Engineer: The target is a bacterial transcription regulator, an AsnC/Lrp ligand binding domain-containing protein: MATRAYILIEAAVGKAKPVAEGVANMTFPNARVVSVDAVTGPYDAIALLEGDDLDRVGTAITDGIQQVDGVQRTTTCLVVKLG

The starting antibody Fv, numbered sequentially along each chain, is: VH: EVQLVESGGGLVQPGGSLRLSCAASGFLFKHVGMNWVRQAPGKGLEWVGEIRSELLDYTTHYAESVKGRFTISRDDSKNSLYLQMNSLKTEDTAVYYCARLYINVSDDDGKKPENPPWGQGTTVTVSS VL: DIVMTQTPLSLSVTPGQPASISCKSSQSLLNSRGYNKLNWVLQKPGQSPQRLIYEASYRFSGVPDRFSGSGSGTDFTLKISRVEAEDVGVYYCMQDLGLPTFGQGTKLEIK

The predicted pose of the binder on its target:
Amino acid sequence: MATRAYILIEAAVGKAKPVAEGVANMTFPNARVVSVDAVTGPYDAIALLEGDDLDRVGTAITDGIQQVDGVQRTTTCLVVKLG
Amino acid sequence: EVQLVESGGGLVQPGGSLRLSCAASGFLFKHVGMNWVRQAPGKGLEWVGEIRSELLDYTTHYAESVKGRFTISRDDSKNSLYLQMNSLKTEDTAVYYCARLYINVSDDDGKKPENPPWGQGTTVTVSS
Amino acid sequence: DIVMTQTPLSLSVTPGQPASISCKSSQSLLNSRGYNKLNWVLQKPGQSPQRLIYEASYRFSGVPDRFSGSGSGTDFTLKISRVEAEDVGVYYCMQDLGLPTFGQGTKLEIK
């Protein structure tokens, strides 16, 4: 079963668009960026990641999204199934 | 493993030029803004300048003390950062470090940001 | 530029005793989201600098619990609860709210 996570991204002032575009174009060996949207509210962008397991998704976050110039903070929301 | 290795330091006369390099490995260099920091003998750390990633249009900024004389560039295909130093002055004598100074924080429980290392430094001596 | 001022510039401490270093900034280091963009950096003799504290009070992984940071806005403090021989070096505060700037450094020695 694929692991999916929403990544809530706070970007530097005025950088939401380039950050969202940058994250959308990232690739990872065993995870993929499903979508990225620039948003209003307390966050600046939201990315949906999908990978084979939690470790693959976790690596994409730590080695990828959290390293992006212009990203200041991230919060990870794992997708869970509720009956 | 994250590594930053500076090279290109040496002895140069006032008014001369020198180009420093920093080889990066162990992280997605092309997505990360990079900095040069220097330390004159017996003195404290001084920020020299930065270059942002391609995402932020490779924008550069410089300390006033070096503006117009130093140029920072990068080659993302080689994971390399450069500092071109022109019109060198004796005041530029220092150990030069490359570094990642901005961090991105995770709000996830128990998660601490990575603490990227600084390079070992390369020594520039400007004297007649 | 944001000017960072450290006191004292030199500190000599008996092993096992506490140490305290002050850093003041010329303007508030709170960003628009309420986080203090203040870091503490240690340079041990003969080594490259290493960052100990980010956002005024949070330790990086591997940094001993005896290091603690506090303060907000313009006034910040680094405390070492029980100084050990390995803590010898120069401590710098550094802001990353704007283009980075460093304090002058505080040299910590064991007496």

Analyst: Every structure and binding effect here comes from computation, not experiment.

Engineer: Characterise the first trial, heavy-chain G33E/D107N.

Analyst: Improved binding is predicted, making this the current lead. In CDR-H3, N107 trades a salt bridge with target R73 for a hydrogen bond, keeps its bonds to target T74 and T75, and removes a negative charge beside target E10. That relief may outweigh placing E33 near the like-charged target D69, but neither replacement is tested alone.

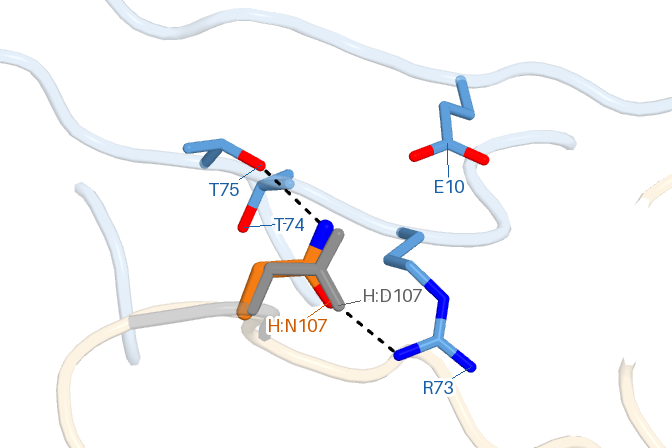
Heavy-chain D107N, old side chain gray and new orange, with target E10, R73, T74 and T75 in blue. Only one of the repeated predictions is pictured each time, with dashes for its possible hydrogen bonds; a bond that most other predictions lack is treated as absent in the text.

Engineer: Tag heavy-chain N104Y/N107P as better, worse or a tie.

Analyst: Far worse, as modelled. The variant cannot be placed reliably, so its contacts are unknown. N104 had bonded to the backbone of target Q66 and V71, and N107 to that of T74. Tyrosine may be too bulky, and proline lacks a backbone hydrogen to donate.

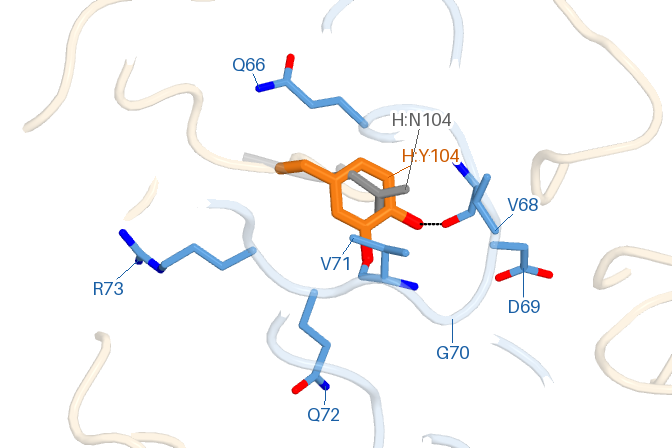
Heavy-chain N104Y with target Q66, V71 and their neighbours.

Engineer: Does heavy-chain L56M/N104S bring stronger binding than the current lead?

Analyst: Yes, stronger binding is predicted, and both replacements carry forward. M56 rests against target K15, P18 and D69, as leucine did. S104 nestles against target Q66, V71 and Q72, moving its hydrogen bonds to the backbone of Q72 and R73. The smaller residue may fit better, though methionine could also contribute.

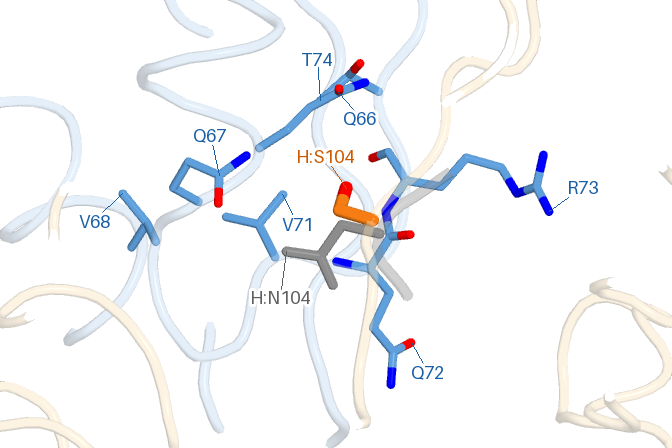
Heavy-chain N104S among target Q66, V71, Q72 and R73.

Engineer: Does heavy-chain N107Y with light-chain R33K weaken or strengthen binding?

Analyst: It sharply weakens predicted binding. Y107 loses target T75. R33 had formed salt bridges with target E10 and D44 and bonded to the P42 backbone, whereas lysine keeps only D44. Arginine's broad charged group probably spans this acidic patch better.

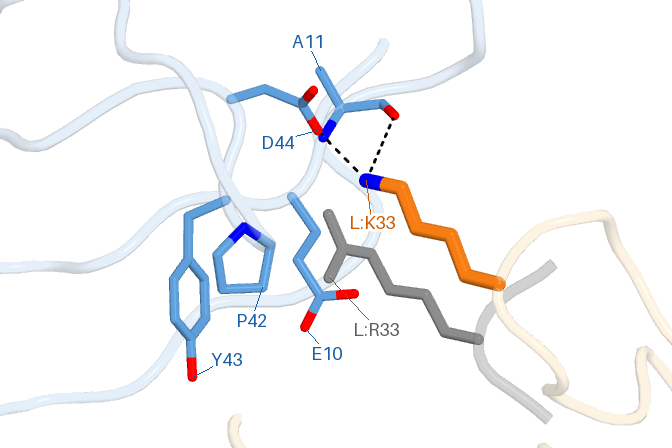
Light-chain R33K with target E10, P42 and D44.

Engineer: Evaluate heavy-chain R100Y with light-chain R33W: better, worse or equivalent?

Analyst: A much worse binder, by prediction. Neither aromatic holds a stable contact, so R100's hydrogen bond to target Q67 and R33's salt bridges vanish, and the antibody shifts position.

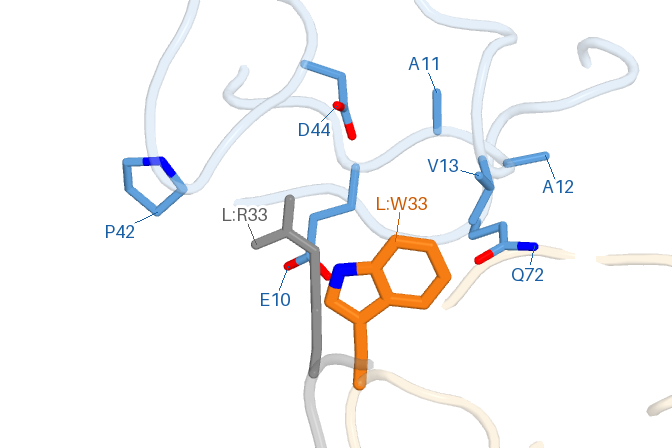
Light-chain R33W with target E10, V13, P42 and D44.

Engineer: Characterise the outcome of heavy-chain S104H/N107Y.

Analyst: Severely impaired binding is expected. H104 bonds to the backbone of target V71 instead of Q72 and R73, while Y107 loses the hydrogen bonds to target R73 and T75. Both rings may be too large for a loop lying so close to the target strand.

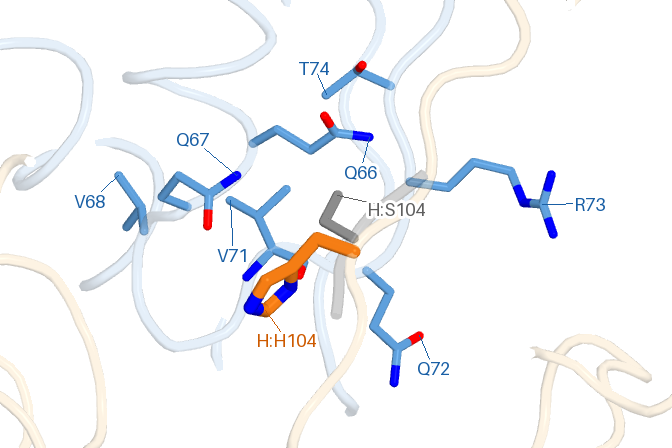
Heavy-chain S104H with target Q66, Q67, V71 and Q72.

Engineer: Which tag fits heavy-chain S106A with light-chain R33N: better, worse or tie?

Analyst: Worse, in the model. Position 106 only grazes the target either way. The shorter, neutral N33 reduces arginine's network to a hydrogen bond with target E10, which seems the likelier cost.

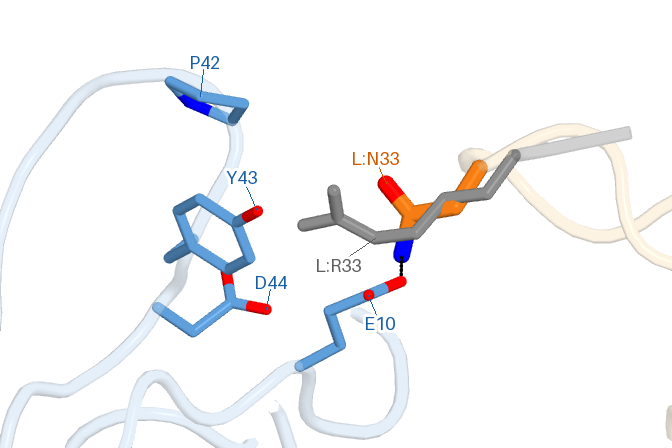
Light-chain R33N with target E10, P42, Y43 and D44.

Engineer: Does heavy-chain R100N with light-chain Y35R give stronger binding?

Analyst: No, predicted binding weakens greatly, and no dependable arrangement emerges. In the current lead, R100 bonds to target Q67 and Y35 lies against target R73. An arginine facing R73 could be repelled, but that is conjecture.

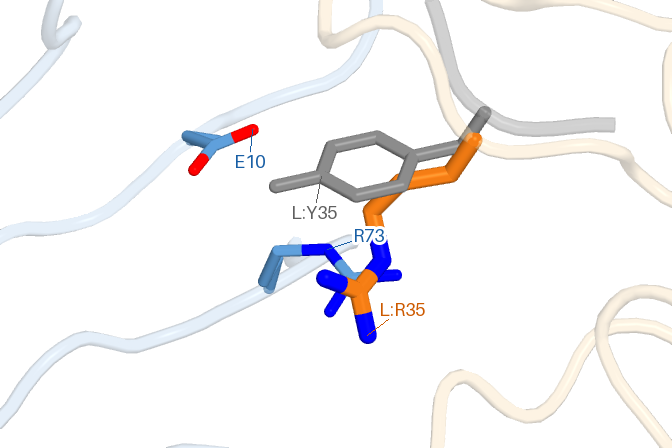
Light-chain Y35R, overlaid on the earlier design's pose, with target E10 and R73.

Engineer: Does heavy-chain R52N/S104L weaken or strengthen binding?

Analyst: It weakens computed binding markedly. N52 gains a hydrogen bond to target K15 but gives up the salt bridge to target D69. L104 touches the same residues as serine, yet its side chain cannot hydrogen-bond. Packing apparently does not make up for these polar contacts.

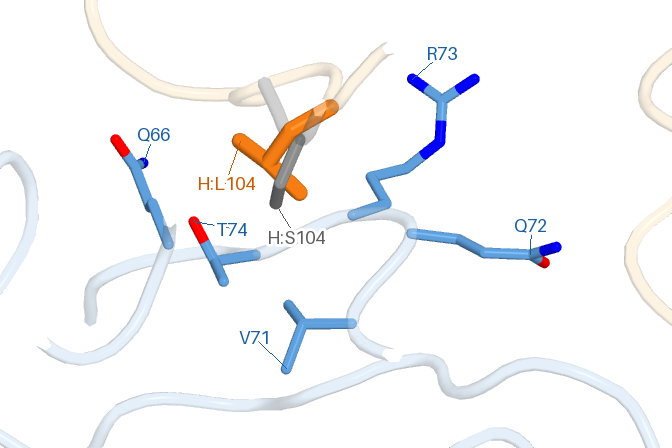
Heavy-chain S104L with target Q66, V71 and Q72.

Engineer: Evaluate heavy-chain S104D/S106D against the current lead.

Analyst: A far worse binder is predicted. D106 gains a hydrogen bond to target T76, but D104 loses serine's bonds to the target backbone. Heavy-chain V105 and D108 also lose bonds to the backbone of target Q72 and T76, respectively. Added negative charge may disturb the loop's alignment.

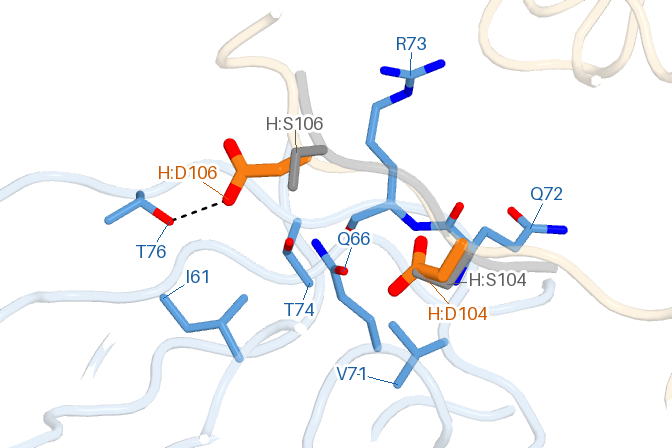
Heavy-chain S104D/S106D with target Q66, V71, Q72 and T76.

Engineer: How would you characterise heavy-chain R52F/N107Y?

Analyst: Greatly impaired binding, as computed. F52 touches target D69 without pairing with its charge. Y107 keeps target R73 but loses T75 and the backbone bond to T74. Tyrosine here again accompanies a large loss, though always alongside another replacement.

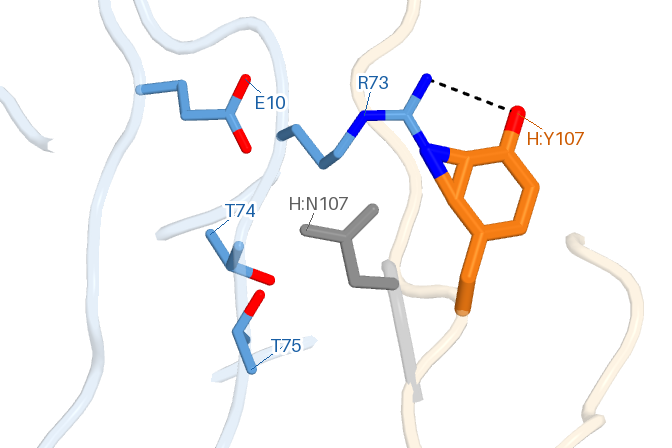
Heavy-chain N107Y with target E10, R73, T74 and T75.

Engineer: Tag heavy-chain H31T with light-chain R33H.

Analyst: A predicted tie, so the current lead stays. T31 exchanges packing against target M26 for a bond to the target Q67 backbone. H33 loses the salt bridges but still touches target E10 and hydrogen-bonds to D44. New bonds from heavy-chain V105 to target Q66 and light-chain N31 to target Q72 may compensate.

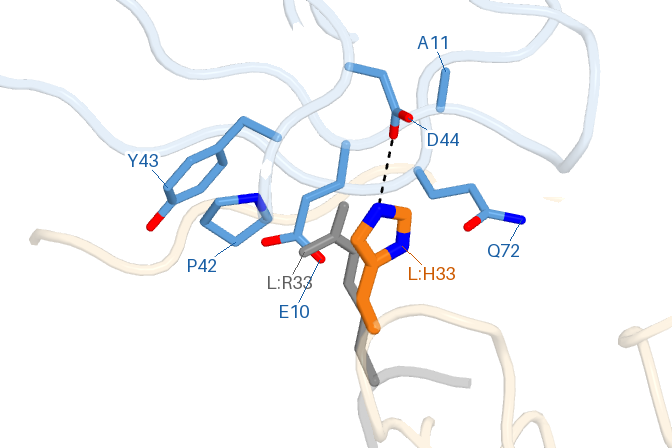
Light-chain R33H with target E10, D44 and Q72.

Engineer: Does heavy-chain M56R with light-chain R33H bring about stronger binding?

Analyst: No, modelled binding weakens. R56 gains a salt bridge to target D69, but leaves P18 and sits near the target's positive K15. H33 makes the same contacts as in the tie, which casts suspicion on R56, although T31 is also absent here.

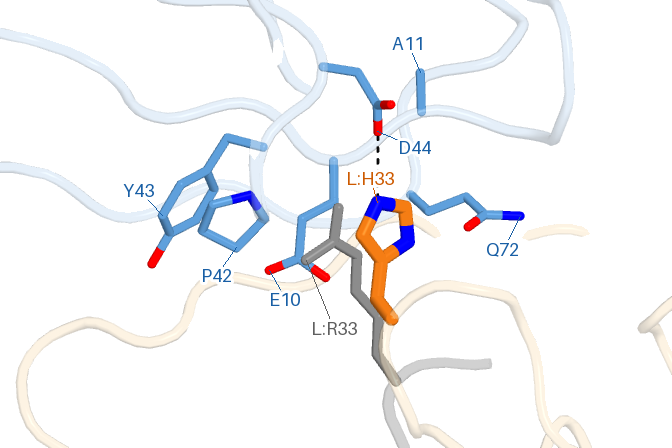
Light-chain R33H with target E10, P42 and D44.

Engineer: Does heavy-chain M56Y/I103H weaken or strengthen binding?

Analyst: Neither; predicted binding is about steady, and the current lead stands. Y56 preserves methionine's packing and adds a bond to the target D69 backbone, while position 103 still only brushes target Q72. Heavy-chain S104 loses its packing against Q72, perhaps offsetting the new bond.

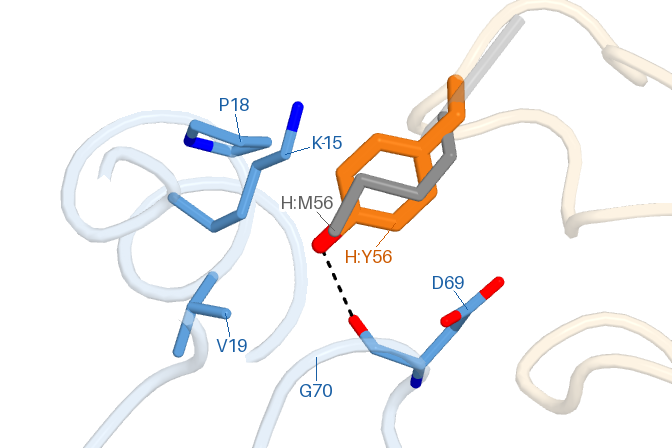
Heavy-chain M56Y with target K15, P18 and D69.

Engineer: Evaluate heavy-chain H31Y with light-chain S32H: better, worse or equivalent?

Analyst: A better binder by prediction, and it becomes the current lead. Y31 retains the contact with target M26 and the backbone bond to D69, and also reaches V68. H32 leans on target V13, where serine had no lasting contact. Either or both may help by covering more nonpolar surface.

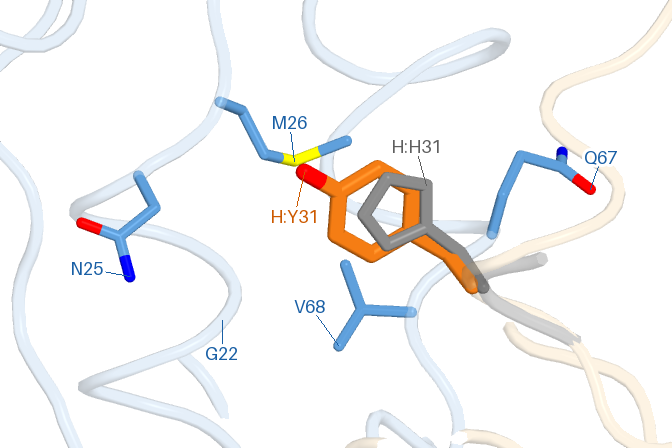
Heavy-chain H31Y with target M26, Q67 and V68.

Engineer: Characterise heavy-chain S53N/I103R.

Analyst: Heavily impaired binding is predicted. N53 keeps its backbone bond to target D69 but loses serine's side-chain bond. R103 reaches the target T62 backbone, and some packing is added elsewhere. The lost hydroxyl may matter, but the contacts do not fully explain so large a drop.

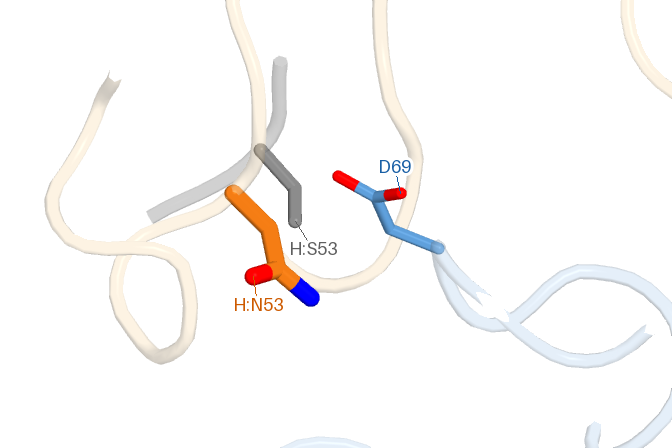
Heavy-chain S53N beside target D69.

Engineer: Tag heavy-chain V32T/V105W: better, worse or tie?

Analyst: Far worse, in the prediction. T32 touches target Q67 as valine did. W105 keeps its backbone pairing with target Q72 and T74 and its packing against R73, but loses the current lead's backbone bond to target Q66. Light-chain Y35 gains contact with target E10. These modest changes leave the size of the loss unexplained.

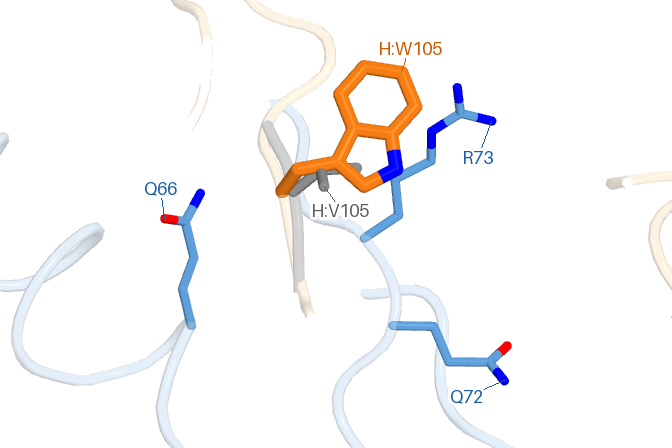
Heavy-chain V105W with target Q66, Q72 and R73.

Engineer: Which design is best overall?

Analyst: The one carrying heavy-chain H31Y/G33E/L56M/N104S/D107N and light-chain S32H, predicted to bind far better than the start, with a confidently modelled interface: VH: EVQLVESGGGLVQPGGSLRLSCAASGFLFKYVEMNWVRQAPGKGLEWVGEIRSELMDYTTHYAESVKGRFTISRDDSKNSLYLQMNSLKTEDTAVYYCARLYISVSNDDGKKPENPPWGQGTTVTVSS VL: DIVMTQTPLSLSVTPGQPASISCKSSQSLLNHRGYNKLNWVLQKPGQSPQRLIYEASYRFSGVPDRFSGSGSGTDFTLKISRVEAEDVGVYYCMQDLGLPTFGQGTKLEIK

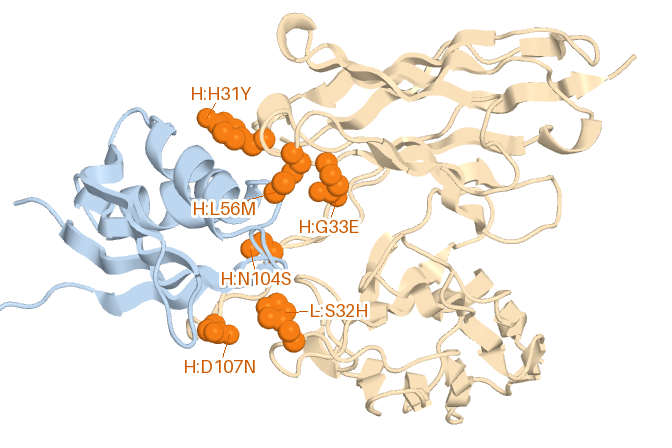
The final complex, target pale blue and binder pale orange, with side chains that differ from the start as orange spheres.

Engineer: What does this target want from a binder?

Analyst: The predictions favour a CDR-H3 that runs along target Q72 to T76, held by hydrogen bonds from heavy-chain V105, N107 and D108, with a small polar serine at 104. Target D69 is best met by positive heavy-chain R52 and the S53 hydroxyl, and target Q67 by heavy-chain R100.

Light-chain R33 suits the target's acidic E10 and D44, though histidine ties in one pairing, while light-chain Y35 and E55 hold target R73. Around these, the predictions favour rings at heavy-chain 31 and light-chain 32, and an uncharged packing residue at heavy-chain 56.

They disfavour bulky or acidic residues at heavy-chain 104, tyrosine or proline at 107, and giving up heavy-chain R52 or R100. Because every trial pairs two replacements, each single-position preference remains an inference.